# Substitutions in a minibinder for an archaeal DUF1579 protein

How does a small helical protein grip a surface where aromatic and aliphatic side chains lie among charges and flexible loops? It has to cover the greasy parts while leaving polar groups with partners or water. That is the problem posed by this site on a DUF1579 domain-containing protein from a Thorarchaeota archaeon.

Target sequence: MSSETPLSDWHFLIGEWRGQSKDQFGGDGIIETSDVFTLEMNGVYIMGRHEAVKEGKIENQSISMMYYDKRNKRVLRKNFFSYGFCNNEVEFERTNDVIRFEVVLEPSPQSFDGMRWRSYIKKISETEIRDGLEVAKSGEDFTSYGESVSKKVT

Starting binder, 88 residues: MDADELLELFDEADSPAEIAEGLAEELGMSLDEVRSKLRSANEQAKGSKISPDNYEEPIKEFLDENDDLESIFIAAGVLAVLFQVLKK

A model of the two together, with the target as the first chain:
């Protein structure tokens, strides 16, 4: 029933995860992350609550809502950030173990259409994932702008 | 610190970590405090409307109108994103 969409391949996310990412500004170089995923509205959405923590202090928080758009046959994700901004992500590639999104940016009145952003979730196992962000100047190759490695809490 | 000083720091840096080090020195702040503020500002800058071809004038205008510490870190967060695409 609800488990028969591409979203169901990602139901293993449900639960609590702890992870780490690199701190690009130096120091010990580690940002700790916490993620909690829940099924919402009878499995229509996977909702994620994310926190990034450095030395016991919350650095940022976000909420995500991931769902399958049957009309366009794409997984979508909406993100809401603690600083009062939100964005949308549209799948452009999906396998059993990887989903990749293009980040949708609002059109700029100044027409500064110079950068693109992508994100991904990679299933390493039922209890380990990698998720990250990539950036490119338009017309150039994407480079990594961070990756978290997370393990499911047992 | 004004926009010209911040842009010079950006131009001279070989890494985002050097941006943090330069800010700590210029502002007389601990490096840990600067790193925390930069992480927050950089997170807010990700996925924003940023032009790698025209960033200096917007930053100058912003800091001309907003001269507090928070505004310096907002501008630095944007520059850290631009670092990834301009200075690789």
């Amino acid at each position: 029933m609800s488990s028969e969409t591409p979203l169901s391949d990602w139901h293993f996310l449900i639960g609590e995860w702890r992870g780490q990412s690199k701190d690009q500004f130096g120091g010990d170089g580690i940002i700790e992350t916490s993620d909690v995923f829940t099924l919402e509205m009878n499995g229509v959405y996977i909702m994620g609550r994310h926190e990034a923590v450095k030395e016991g202090k919350i650095e940022n928080q976000s909420i995500s809502m991931m769902y399958y758009d049957k009309r366009n046959k794409r997984v979508l994700r909406k993100n809401f950030f603690s600083y009062g901004f939100c964005n949308n992500e549209v799948e452009f590639e999906r396998t059993n173990d990887v989903i990749r999104f293009e980040v949708v940016l609002e059109p700029s009145p100044q027409s500064f259409d110079g950068m693109r952003w992508r994100s991904y979730i990679k299933k390493i196992s039922e209890t380990e994932i990698r998720d990250g962000l990539e950036v490119a100047k338009s017309g150039e190759d994407f480079t990594s702008y961070g990756e978290s490695v997370s393990k499911k809490v047992t | 610190m004004d926009a010209d000083e911040l842009l010079e720091l950006f131009d001279e840096a070989d890494s985002p970590a050097e941006i943090a080090e330069g800010l700590a020195e210029e502002l007389g702040m601990s490096l840990d405090e600067v790193r925390s503020k930069l992480r927050s500002a950089n997170e807010q800058a990700k996925g924003s409307k940023i032009s790698p071809d025209n960033y200096e004038e917007p930053i100058k205008e912003f800091l001309d109108e907003n001269d507090d510490l928070e505004s310096i870190f907002i501008a630095a967060g944007v520059l850290a994103v631009l670092f990834q695409v301009l200075k690789k």

All structures here are computed, and every gain, loss or tie in binding is a prediction rather than a measurement. Each design modifies the current lead, initially the starting binder, and is compared with it.

## L38F+G47D

Q: In the binder's third helix, Leu38 rests against target Phe25, while Gly47 grazes target Leu105 and Trp117. What does L38F+G47D do?

A: It scores below the current lead. Phe38 still meets Phe25 and Asp47 reaches target Phe85, but binder Asn42 loses its hydrogen bond to target Gln24. Either substitution could be responsible.

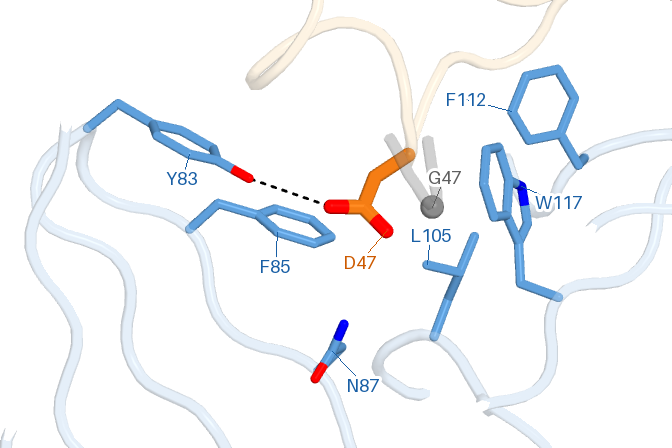
G47D near target Phe85, Leu105 and Trp117, with the old side chain gray, the new one orange and target residues blue. The close-ups each come from a single predicted structure, whose polar contacts are dashed; some don't hold up in repeat predictions, and the text doesn't count them.

## R35Q+R39V

Q: Binder Arg35 hydrogen-bonds to the backbone of target Phe25, and binder Arg39 forms salt bridges with target Asp23 and Glu59. How does R35Q+R39V fare?

A: It scores far below the lead, and its placement on the target is uncertain. Losing both long, positive side chains probably removes an anchor.

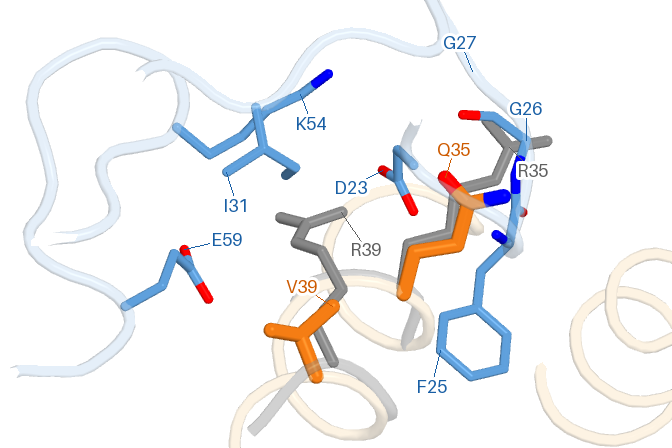
R35Q+R39V overlaid on the earlier pose, near target Asp23, Phe25 and Glu59.

## S36N+N54T

Q: Binder Ser36 skims target Lys57 and Glu59, and the binder's loop residue Asn54 has no consistent partner. Does S36N+N54T matter?

A: Yes, it scores lower. Neither new residue engages the target further, and binder Arg39 slips away from target Lys54. The contacts offer no clear explanation.

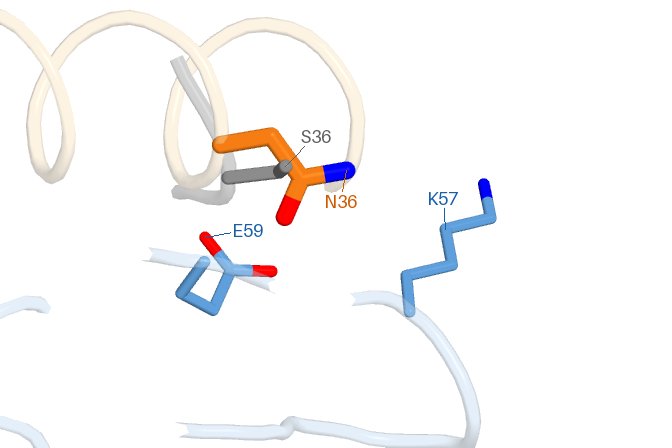
S36N beside target Lys57 and Glu59.

## R35H+I50D

Q: Binder Arg35 lies along target Phe25, Gly26 and Gly27, while Ile50, in a binder loop, leans on target Met115. What about R35H+I50D?

A: The score falls far below the lead's, with no reliable binding position. Histidine lacks arginine's reach and aspartate is a poor partner for methionine, so both may contribute.

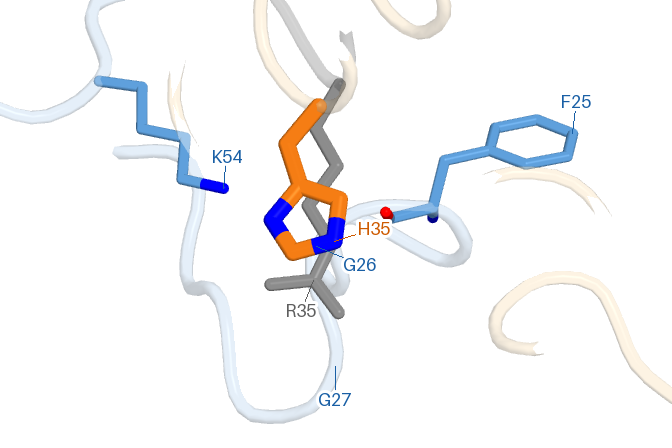
R35H beside target Phe25, Gly26 and Gly27.

## P52L

Q: The binder's loop residue Pro52 nestles against target Gly114, Met115 and Lys137. What follows from P52L?

A: This design scores below the lead. Leucine keeps Met115 and Lys137 but leaves Gly114, and binder Asn42 and Glu43 lose hydrogen bonds. Proline's rigid ring may help set the loop's shape.

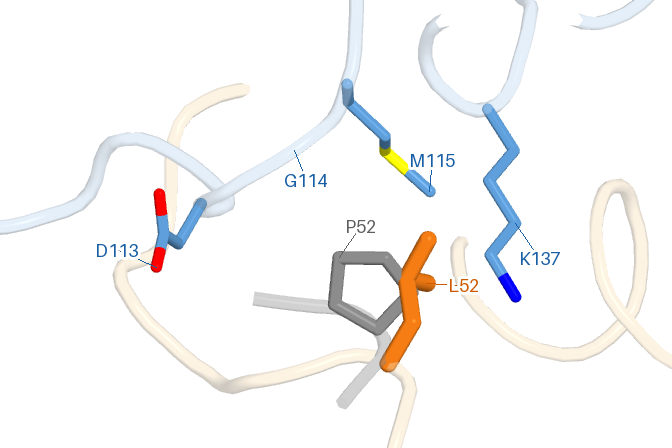
P52L near target Gly114, Met115 and Lys137.

## I50E

Q: Binder Ile50 makes a hydrophobic contact with target Met115. How does I50E compare?

A: It comes in below the lead. Glutamate hardly reaches Met115, suggesting that this spot prefers a nonpolar side chain to an acid.

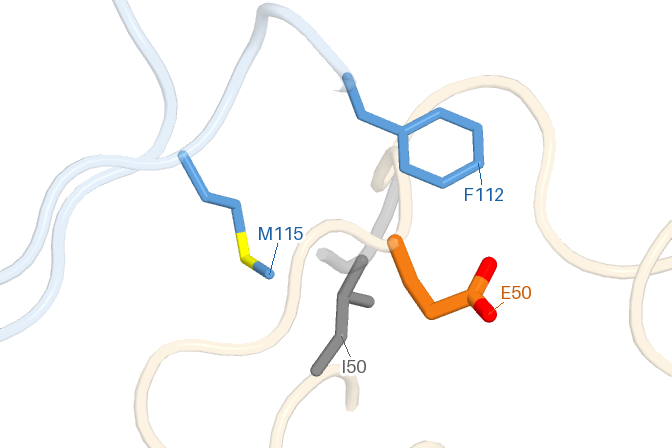
I50E near target Phe112 and Met115.

## A80V

Q: Ala80, in the binder's fifth helix, touches target Phe25. What does A80V change?

A: Very little: it scores about level with the lead and is not kept. Valine maintains the contact, so a little extra bulk appears to be tolerated.

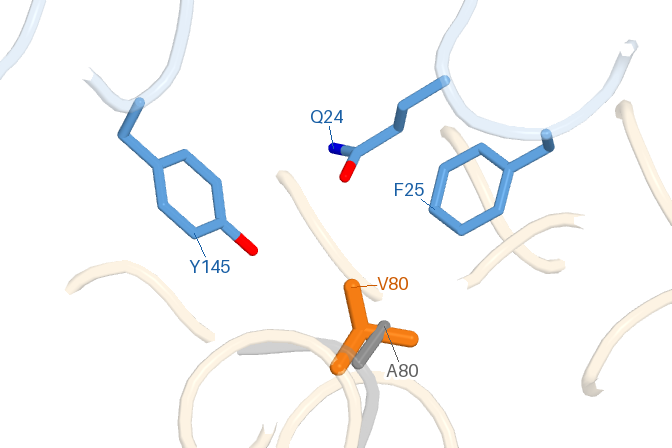
A80V near target Gln24, Phe25 and Tyr145.

## A20L

Q: Ala20, in the binder's second helix, only brushes target Phe25. What happens with A20L?

A: The design scores far below the lead and cannot be placed on the target with confidence. Leucine may crowd the space for Phe25 or disturb the binder's own helices.

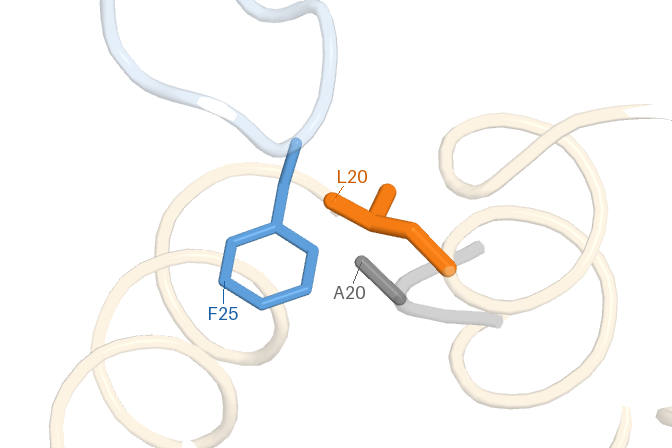
A20L beside target Phe25.

## L38F

Q: Binder Leu38 sits against target Phe25. What does L38F do alone?

A: It scores below the lead. The aromatic rings touch, but binder Pro16 and Asn42 lose hold of target Gln24, and binder Ile50 leaves target Met115. The larger side chain probably nudges the binder out of position.

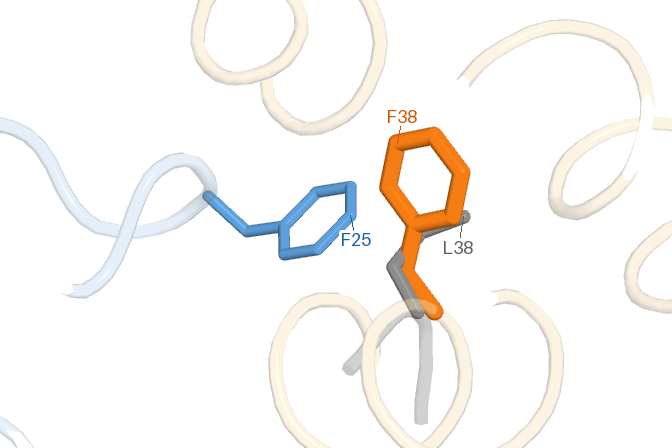
L38F beside target Phe25.

## R39N+S40N

Q: Binder Arg39 pairs with target Asp23 and Glu59, whereas its neighbor Ser40 has no lasting contact. Where does R39N+S40N land?

A: Below the lead. Asn39 hydrogen-bonds to Asp23 and Asn40 to the Glu59 backbone, but these neutral bonds apparently cannot make up for the salt bridges.

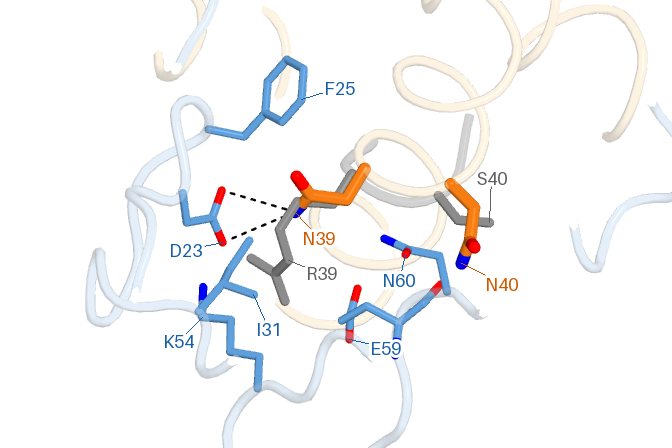
R39N+S40N near target Asp23, Glu59 and Asn60.

## A80W

Q: Binder Ala80 presents a methyl group to target Phe25. What is the effect of A80W?

A: The result scores far below the lead. Tryptophan touches Phe25, but binder Ala17 no longer does, and binder Asn42 loses its bond to target Gln24. Room enough for valine seems too little for an indole ring.

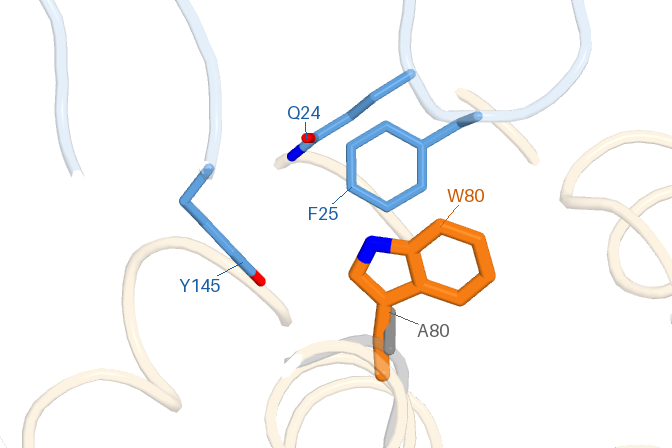
A80W near target Gln24, Phe25 and Tyr145.

## R35T+E43N

Q: Binder Arg35 bonds to the target's Phe25 backbone, while binder Glu43 touches target Asn60 and makes a backbone hydrogen bond with target Tyr83. How does R35T+E43N do?

A: It scores lower than the lead. Thr35 still touches Phe25 but loses the hydrogen bond, and Asn43 keeps Tyr83 but not Asn60. Shorter reach at either position could explain it.

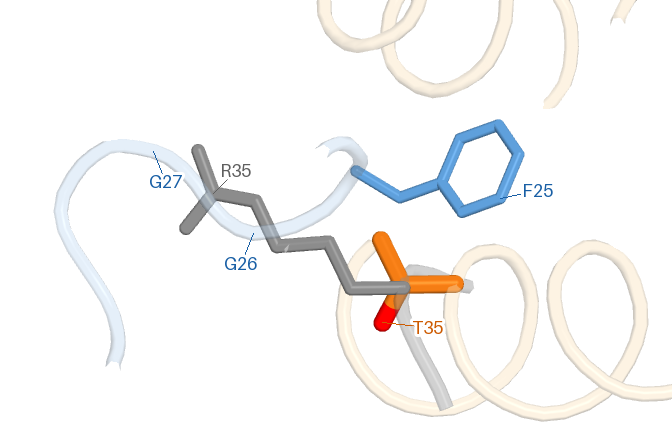
R35T beside target Phe25, Gly26 and Gly27.

## G47N

Q: Binder Gly47 has only glancing contact with target Leu105 and Trp117. What comes of G47N?

A: It scores above the lead and replaces it. Asn47 hydrogen-bonds to target Tyr83 and Asn87 and lies against target Phe85 and Leu105. Its neutral amide, both donor and acceptor, seems to suit polar groups set among hydrophobic ones. Aspartate made no such bonds, though it was tried only alongside L38F.

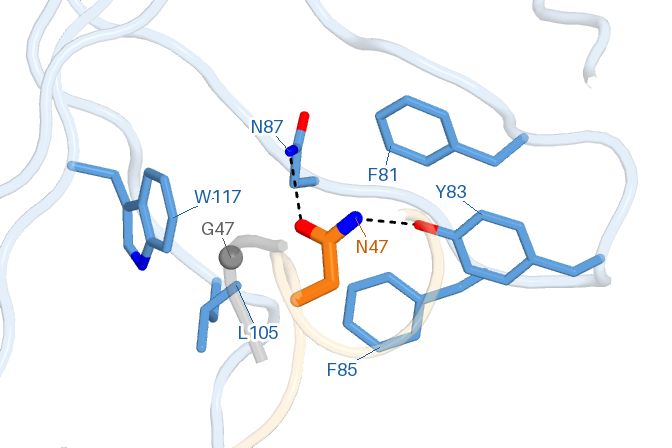
G47N among target Tyr83, Phe85, Asn87 and Leu105.

## V81I

Q: Val81, in the binder's fifth helix, meets target Trp117. Does V81I make a difference?

A: It roughly ties with the lead and is set aside. Isoleucine also reaches target Met115 and Tyr145, but the broader contact brings no clear predicted gain.

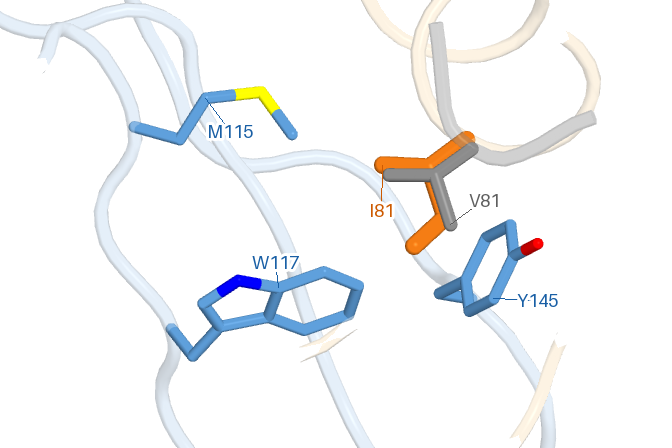
V81I near target Met115, Trp117 and Tyr145.

## Q44R+S48M

Q: Binder Gln44 rests on target Tyr83, and Ser48, in the following binder loop, grazes target Leu105 and Phe112. How does Q44R+S48M turn out?

A: It scores above the lead, so both substitutions join G47N. Arg44 stays on Tyr83, while Met48 finds no steady partner. Arginine can interact favorably with aromatic rings, but the contacts do not explain the gain or assign it to either substitution.

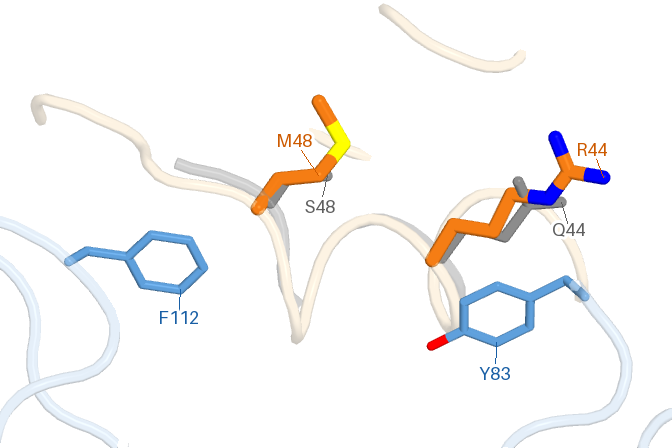
Q44R+S48M near target Tyr83 and Phe112.

## S40R+E43I

Q: Binder Ser40 has no regular partner, and binder Glu43 contacts target Asn60 and Tyr83. What does S40R+E43I bring?

A: A score far below the lead's. Both new side chains press on Tyr83, while binder Arg44 loses it and binder Asn47 leaves target Phe85. The backbone bond at position 43 also disappears. Crowding around the tyrosine is a plausible cause.

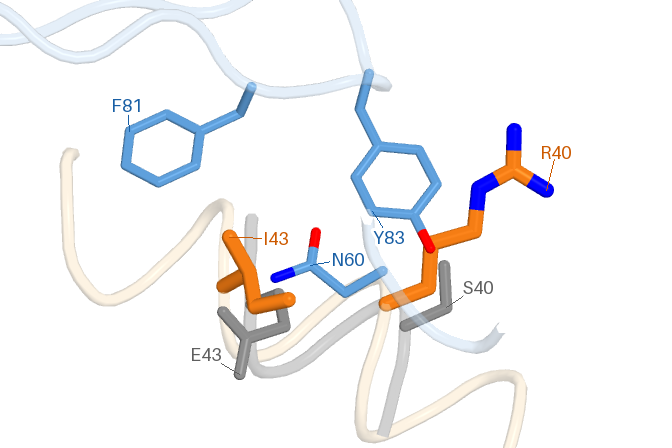
S40R+E43I near target Asn60, Phe81 and Tyr83.

## E43I

Q: Binder Glu43 touches target Asn60 and has a backbone hydrogen bond with target Tyr83. What does E43I do by itself?

A: It scores below the lead. Isoleucine keeps Asn60, but the Tyr83 bond goes, as does binder Asn42's bond to target Gln24. Its branched side chain may shift the helix. The milder drop suggests that S40R added to the previous loss.

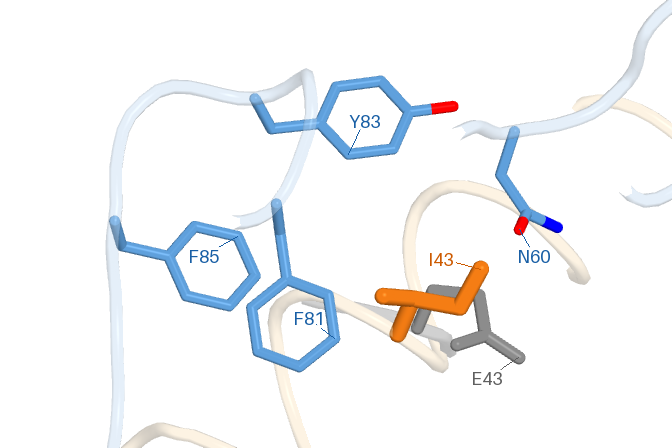
E43I near target Asn60 and Tyr83.

## What this target wants from a binder

The best design carries Q44R+G47N+S48M and scores far above the starting binder, with a confidently predicted interface.

Final binder: MDADELLELFDEADSPAEIAEGLAEELGMSLDEVRSKLRSANERAKNMKISPDNYEEPIKEFLDENDDLESIFIAAGVLAVLFQVLKK

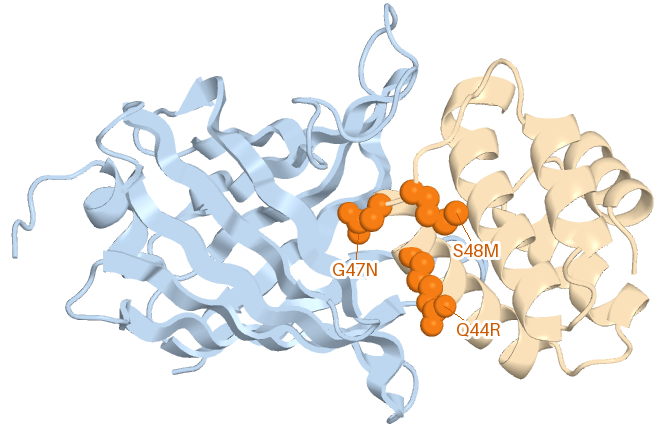
The final complex, with the target pale blue, the binder pale orange and substituted side chains as orange spheres.

The predictions favor a close-fitting cradle for target Phe25, built from binder Pro16, Ala17, Leu38 and alanine or valine at 80. Beside it, they favor keeping binder Arg35 for the target's loop backbone and Arg39 for target Asp23 and Glu59, although neither was changed alone.

Further along the helix, the preferred binder residues are polar: Asn42 bonding to target Gln24 and Tyr145, Glu43 at target Asn60 and Tyr83, and Asn47 bonding to target Tyr83 and Asn87. Arg44 and Met48 are supported only as a pair.

Around target Met115 and Trp117, the models favor nonpolar binder residues: Ile50, Pro52 and valine or isoleucine at 81. Binder Asp53 pairs with target Lys137 and binder Gln84 bonds to target Thr143, though neither was varied.

The predictions argue against leucine at binder position 20, aromatic rings at 38 or 80, an acid at 50, leucine at 52, isoleucine at 43 and shortening the arginines at 35 and 39.